# A minibinder on the strands and loops of CutA

The binder covered a patch of CutA, a bacterial divalent-cation tolerance protein, made of two strands, neighbouring loops and the end of a helix. This surface mixed aromatic rings and acidic side chains with exposed backbone groups.

Target sequence: MTDKIVILSTCATEEEAERLARVLLDARLAACINVIPRVRSFYRWKGAIESGDECLLLIKSSRGLFGELKAALEKVHSYEVPEVVALPVVEGAANYLEWMTTNLRGHEGES

Starting binder, 75 residues: GNGESEAEREERQFQRFLRDIEPFMQEALELRRIDPEAGRAAVRNAIFHGKKFAGMAQNEQAARLADEWRERYLS

A model of the two together, with the target as the first chain:
């Protein structure tokens, strides 16, 4: 059983995605962030379906850090209410999960 | 409760919209002058993000502006 999560978040541009990634990595709120530079997004707006392009961030972190991570995103994201959804990691390669632990906040103060 | 009124929240959020979202439209309009086809796509995308911001924040000023963008630039 692991405490690791993958957080899905979106933003408008690659420049914003890089900025968000650097903020989270610098704070050690994320161990790794993948950016998918273009996803097509659809949603309902006043009875019609709107579509457009976004960047998708896959943010590798832990459950204990979610609240601080969400707060950090809300502070710097271009959206007032950003899309932030956490998915549990059901299983992962032990070496990879340990690597995540060493790169997340809380580890340095223990050694 | 927090100490922020609904009107204060609405204005703060709208100021964020003007700071962080509205520039996408300005850039899209500039692109349209240079490359009409790419610019039209960029204008549609700026409208998408304006509406998404407004809907997620439930901000009426941003919603009105995003709807005005559609009428003005894609009519």
């Amino acid at each position: 059983m692991t405490d690791k999560i993958v957080i899905l978040s979106t933003c408008a541009t690659e420049e914003e995605a890089e900025r968000l990634a650097r903020v989270l990595l610098d704070a050690r709120l994320a161990a790794c962030i993948n950016v998918i530079p273009r996803v097509r997004s659809f949603y309902r707006w006043k009875g019609a379906i709107e579509s457009g392009d976004e960047c998708l961030l896959l943010i590798k972190s832990s459950r204990g850090l979610f609240g601080e991570l969400k707060a950090a995103l809300e502070k710097v994201h271009s959206y007032e209410v950003p899309e932030v959804v956490a998915l549990p990691v059901v299983e992962g390669a032990a070496n990879y999960l340990e690597w995540m632990t060493t790169n997340l906040r809380g580890h340095e103060g223990e050694s | 409760g927090n100490g922020e009124s609904e009107a204060e929240r609405e204005e703060r959020q709208f100021q964020r919209f003007l700071r962080d979202i509205e520039p996408f439209m300005q850039e899209a309009l500039e692109l349209r002058r240079i490359d009409p086809e790419a610019g039209r796509a960029a204008v549609r995308n700026a409208i998408f993000h304006g509406k998404k911001f407004a809907g997620m924040a439930q901000n009426e000023q941003a919603a009105r502006l995003a709807d005005e963008w559609r009428e003005r630039y894609l009519s």

The binder's helix 1 lay along the target loop bearing S78, Y79 and E80. Helix 2 crossed the strands near target Y43 and E54, and helix 3 reached target W45.

All structures and outcomes here came from computation, and no affinity was measured. Each mutant was built from and compared with the template, meaning the best design up to that point.

## Helix 2 against the target's strands

The swap of K to R at position 51 was predicted to help binding. In helix 2, lysine had packed on target W45 and E50 and formed a salt bridge with E50. Arginine kept the bridge and the W45 contact but no longer packed on E50. Its flat, charged end may have suited a site between a ring and a carboxylate, though the contacts showed no clear gain. This mutant became the template.

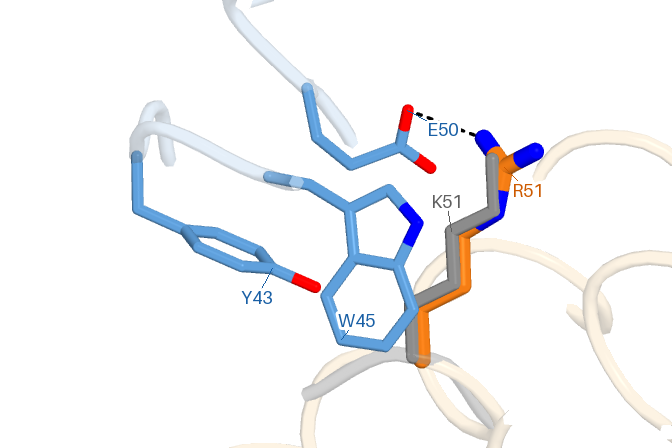
K to R at position 51 with target Y43, W45 and E50; the old side chain is gray, the new one orange and the target's residues blue. These views use one predicted model apiece and draw its polar contacts as dashes; the text goes by what most predictions agree on, which may be fewer bonds.

The binder bearing H to M at position 49 was predicted to stick far worse than the template. This helix 2 histidine had packed on target A12 and E54 and hydrogen-bonded to Y79 and the backbone of D53. Methionine is poorly equipped for such bonds, and the mutant could not be placed reliably on the target.

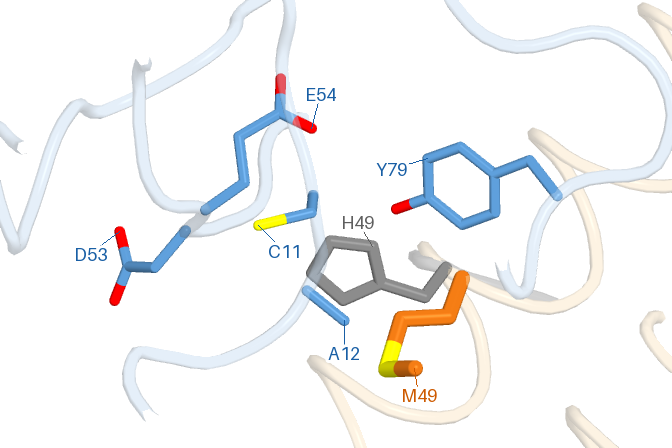
H to M at position 49, with target A12, D53, E54 and Y79.

With H to L at the same position, the result was a far looser binder in the model. Leucine offered bulk without any polar atoms, and again no dependable complex emerged. Hydrophobic filling alone apparently could not replace the histidine.

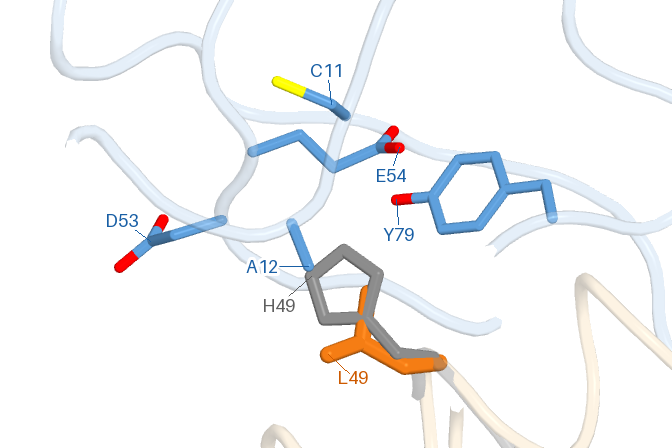
H to L at position 49, with target A12, D53, E54 and Y79.

The next mutant combined R to M at position 12, F to M at 24, F to L at 48 and D to N at 67. Its predicted binding fell far below the template's, and its placement was uncertain. The swaps removed the charges that had paired with target E80 and K46, one ring that had rested on A12 and T13, and another that had spanned the strands. No single swap could be blamed.

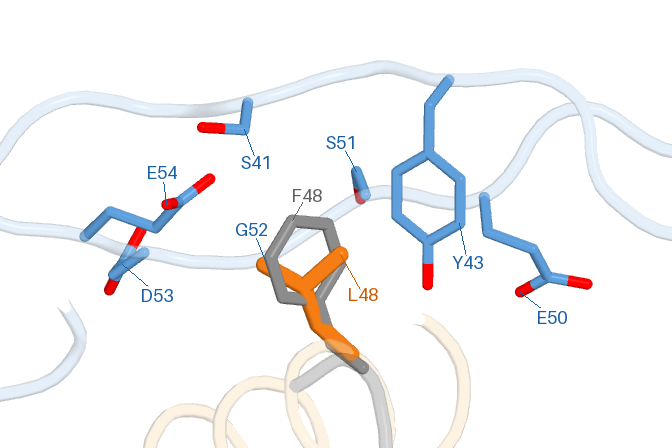
F to L at position 48, with target S41, Y43, E50, S51, G52 and E54.

Changing H to Q at position 49 made the computed hold far looser. Glutamine can donate and accept hydrogen bonds, yet it gave no trustworthy pose either. Polarity alone seemed insufficient, suggesting that the ring's shape mattered too.

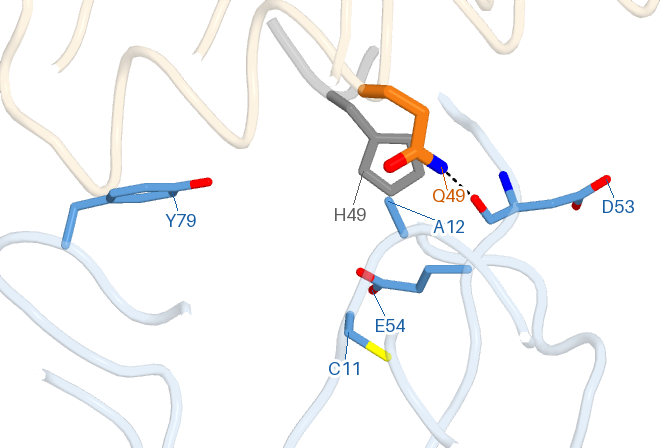
H to Q at position 49, with target A12, D53, E54 and Y79.

## The target loop from S78 to E80

The swap of I to V at position 21, in helix 1, was predicted to be about neutral. Isoleucine had touched target S78 and Y79, while the shorter valine reached only Y79. Elsewhere, binder F48 gained a backbone hydrogen bond to target E50, and binder A57 left E80. The extra carbon seemed to matter little, and the template kept isoleucine.

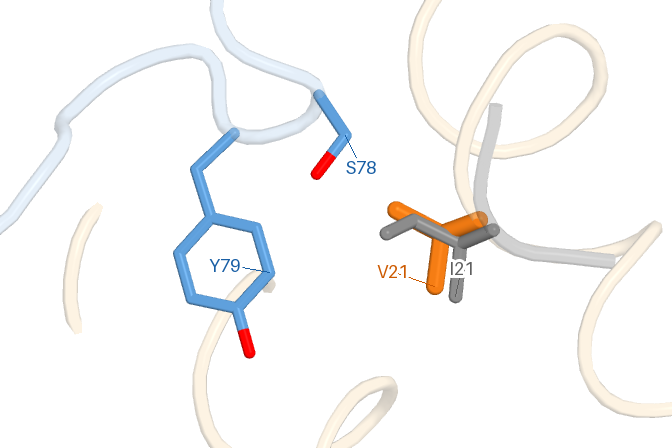
I to V at position 21, with target S78 and Y79.

The binder carrying D to N at position 20 was expected to stick better than the template. Aspartate in helix 1 had simply rested against target S78. Asparagine kept that contact and added a hydrogen bond to the S78 backbone. An amide can donate to a carbonyl where a carboxylate cannot, and shedding negative charge may also have helped on this acidic surface. The swap was carried forward.

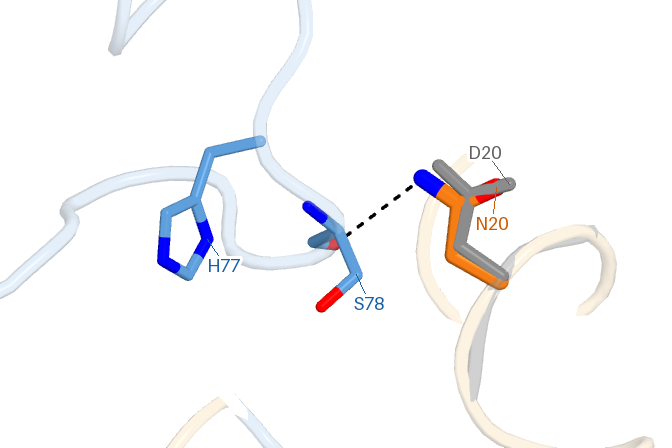
D to N at position 20, with target H77 and S78.

Evaluated together, P to A at position 23, G to V at 50, F to Y at 53 and D to E at 67 gave a far looser predicted binder, with no reliable pose. Binder P23 and G50 had made no lasting target contact, though replacing them could have altered helix packing. Binder F53 had lain on target S78, Y79 and E80, and binder D67 had held W45 and K46. The individual effects could not be separated.

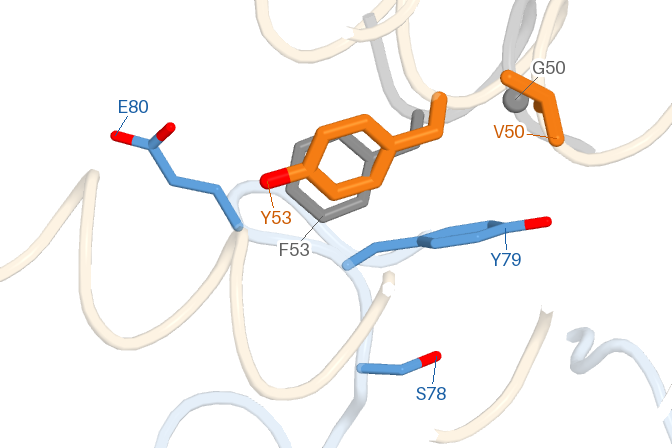
F to Y at position 53 and G to V at 50, with target S78, Y79 and E80.

Another mutant joined R to Y at position 12, R to K at 16, F to Y at 48 and F to Q at 53. Its modelled binding trailed the template's by a wide margin, with no convincing complex. Both arginines had formed salt bridges with target E80, and binder R16 had also bonded to the backbone of E74, K75 and H77, a network lysine would struggle to reproduce. Both phenylalanines had been packed against the target too, so the cause remained open.

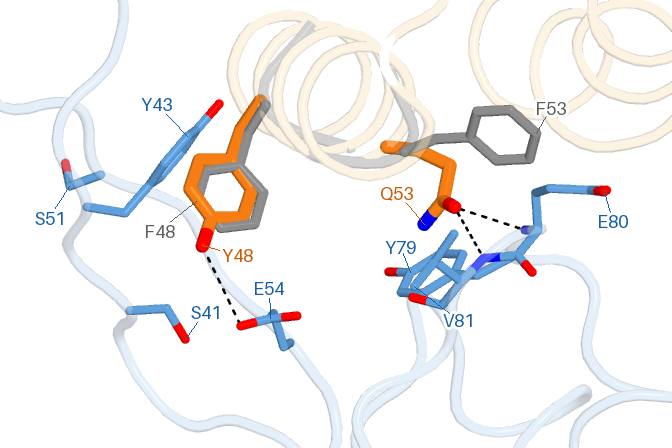
F to Y at position 48 and F to Q at 53, with target S41, Y43, E54, Y79 and E80.

## Around target Y43 and W45

Replacing F with V at position 48 greatly loosened the predicted hold. The helix 2 ring had covered target S41, Y43, E50, S51, G52 and E54, whereas valine reached only Y43 and G52. Binder H49 gained packing on target Y79, but binder K52 lost its contacts with Y43 and binder N45 stopped packing on D53. A broad side chain seemed necessary to seat the helix on the strands.

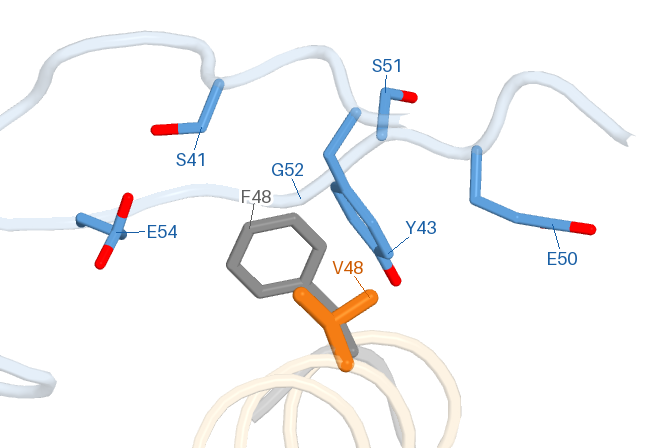
F to V at position 48, with target S41, Y43, E50, S51, G52 and E54.

The swap of G to L at position 55 was computed to help binding. Glycine in helix 2 had only grazed target W45, while leucine packed on both Y43 and W45. Binder R51 also gained contact with Y43, and binder A54 with W45, although binder M56 let go of Y79 and E83. Covering these rings with a hydrophobic side chain, and removing a glycine from a helix, probably outweighed that loss. Leucine entered the template.

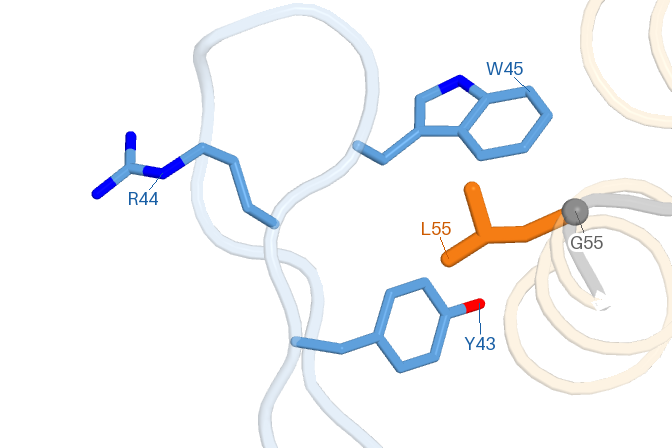
G to L at position 55, with target Y43, R44 and W45.

The binder bearing N to P at position 2, F to L at 24, R to H at 70 and S to Q at 75 was predicted to stick better than the template. Positions 2, 70 and 75 had no persistent target contact before or after. At 24, in helix 1, leucine only brushed target A12 and T13, where phenylalanine had packed. The contacts did not explain the gain, and all four swaps were carried forward together.

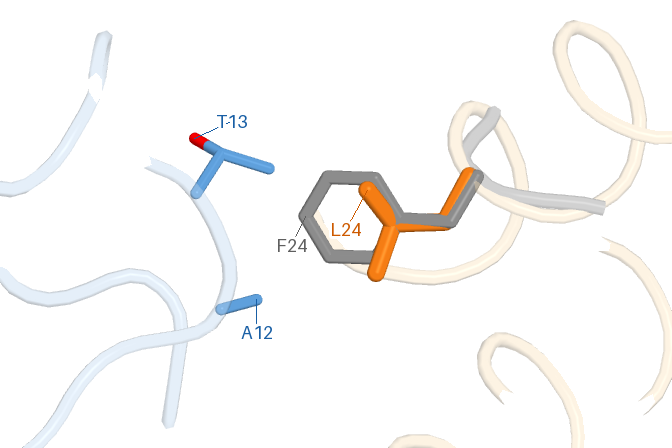
F to L at position 24, with target A12 and T13.

When A to F at position 63 was evaluated, the modelled binding was looser than the template's. Both side chains touched target W45 from helix 3. With phenylalanine, however, binder A54 lost contact with W45, and binder D67 lost both its packing and its hydrogen bond there. The larger residue probably crowded its neighbours.

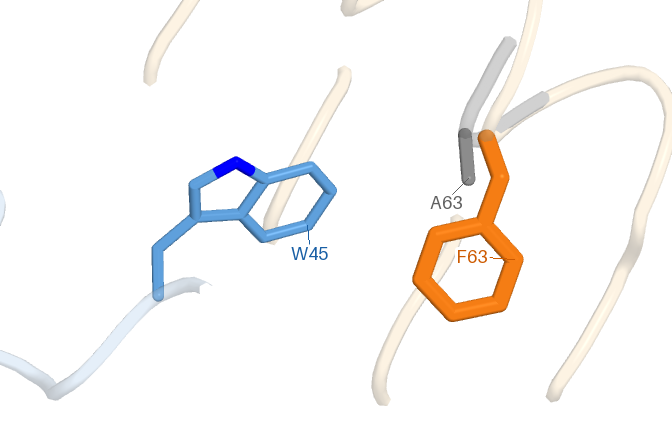
A to F at position 63, with target W45.

## The flanks and centre of the interface

The mutant with F to D at position 53 underperformed the template in predicted binding. The helix 2 phenylalanine had packed on target Y79 and E80. Aspartate still touched Y79 and hydrogen-bonded to the E80 backbone. Binder I21 picked up target S78, but binder R16 rearranged its loop contacts and binder A54 left W45. The new bond apparently did not repay losing a ring and placing a negative charge beside a glutamate.

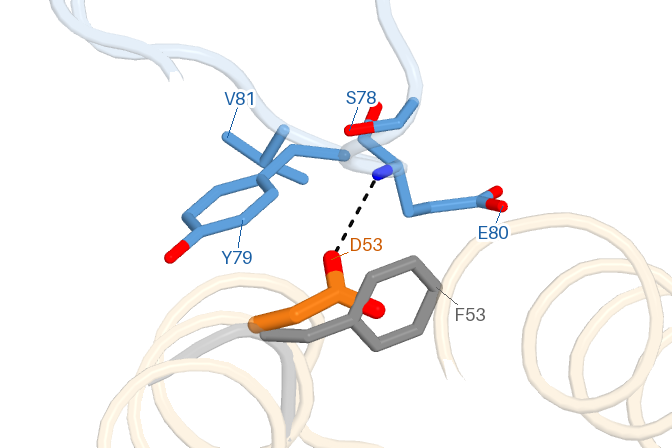
F to D at position 53, with target S78, Y79, E80 and V81.

Changing A to L at position 63 loosened the computed hold. Leucine touched target W45, as alanine had, but binder F48 lost its backbone hydrogen bond to Y43 and its packing on E50 and S51. As with phenylalanine, extra bulk here seemed to disturb contacts elsewhere.

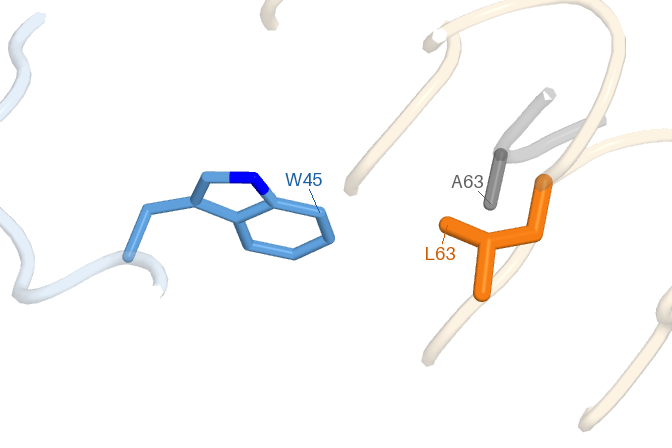
A to L at position 63, with target W45.

The swap of Q to R at position 58 was predicted to leave binding about the same. Neither residue engaged the target steadily from this binder loop, so the added charge presumably found no partner. The template was unchanged.

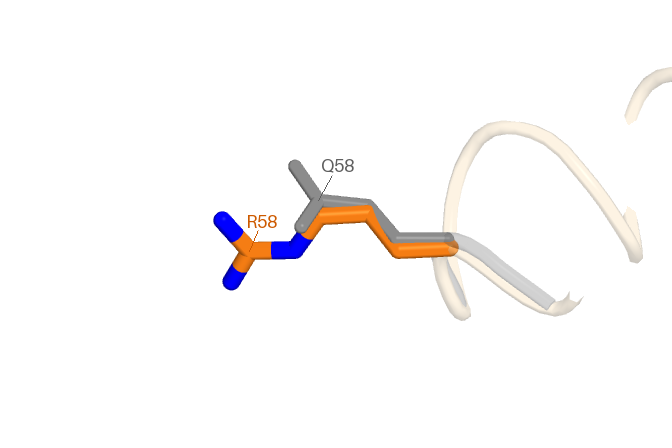
Q to R at position 58, with no target residue near enough to draw.

Given H to Q at position 49, the current template yielded a binder predicted to stick far worse. This time the contacts could be read. Glutamine kept the hydrogen bonds to target Y79 and the D53 backbone and still touched A12, but it lost the packing on E54, while binder F48 lost E50. This again suggested that histidine supplied a fit beyond its hydrogen bonds.

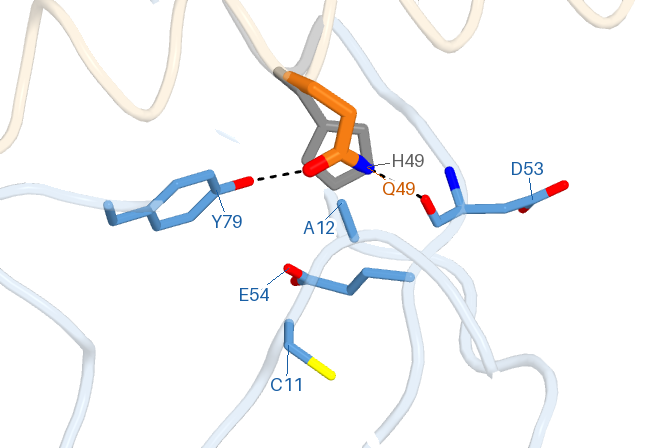
H to Q at position 49, with target A12, D53, E54 and Y79.

With F to W at position 48, the mutant was modelled to bind about as tightly as the template. Tryptophan covered the same strand residues and added a hydrogen bond to the backbone of target E50, while binder A54 lost contact with W45. The site evidently had room for a larger ring, but phenylalanine was retained.

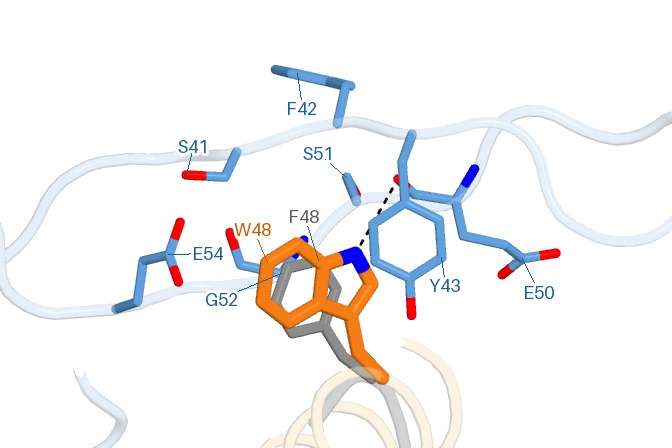
F to W at position 48, with target S41, Y43, E50, S51, G52 and E54.

## The whole interface

The best design carried R51, N20 and L55, plus the jointly introduced P2, L24, H70 and Q75. It was predicted to bind far better than the start, with a confidently modelled interface.

Final binder: GPGESEAEREERQFQRFLRNIEPLMQEALELRRIDPEAGRAAVRNAIFHGRKFALMAQNEQAARLADEWHERYLQ

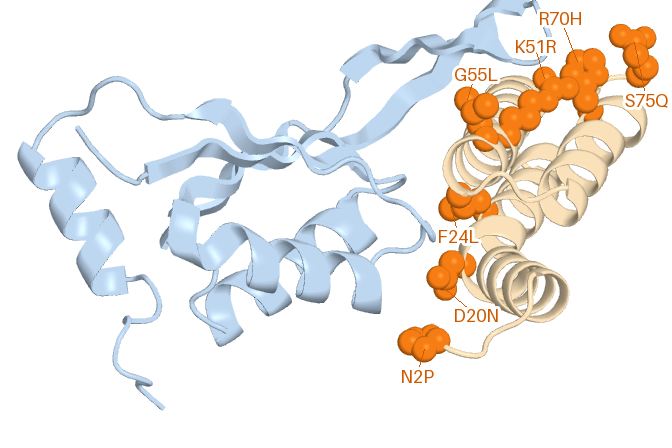
The final complex, with the target pale blue, the binder pale orange and side chains that differ from the start as orange spheres.

The predictions favored a binder anchored by helix 2, with a large aromatic ring at position 48 across the strands and histidine at 49 between target D53, E54 and Y79. They also favored arginine at 51 beside target E50, phenylalanine at 53 on Y79 and E80, leucine at 55 over Y43 and W45, and asparagine at 20 bonding to the S78 backbone.

Binder R12, R16 and K52 paired with the target's acidic residues, and binder D67 held W45 and K46, although none was tested alone. The swaps to avoid, by these predictions, were replacing histidine at 49, shrinking the side chain at 48, putting an acid at 53 and adding bulk to the alanine at 63.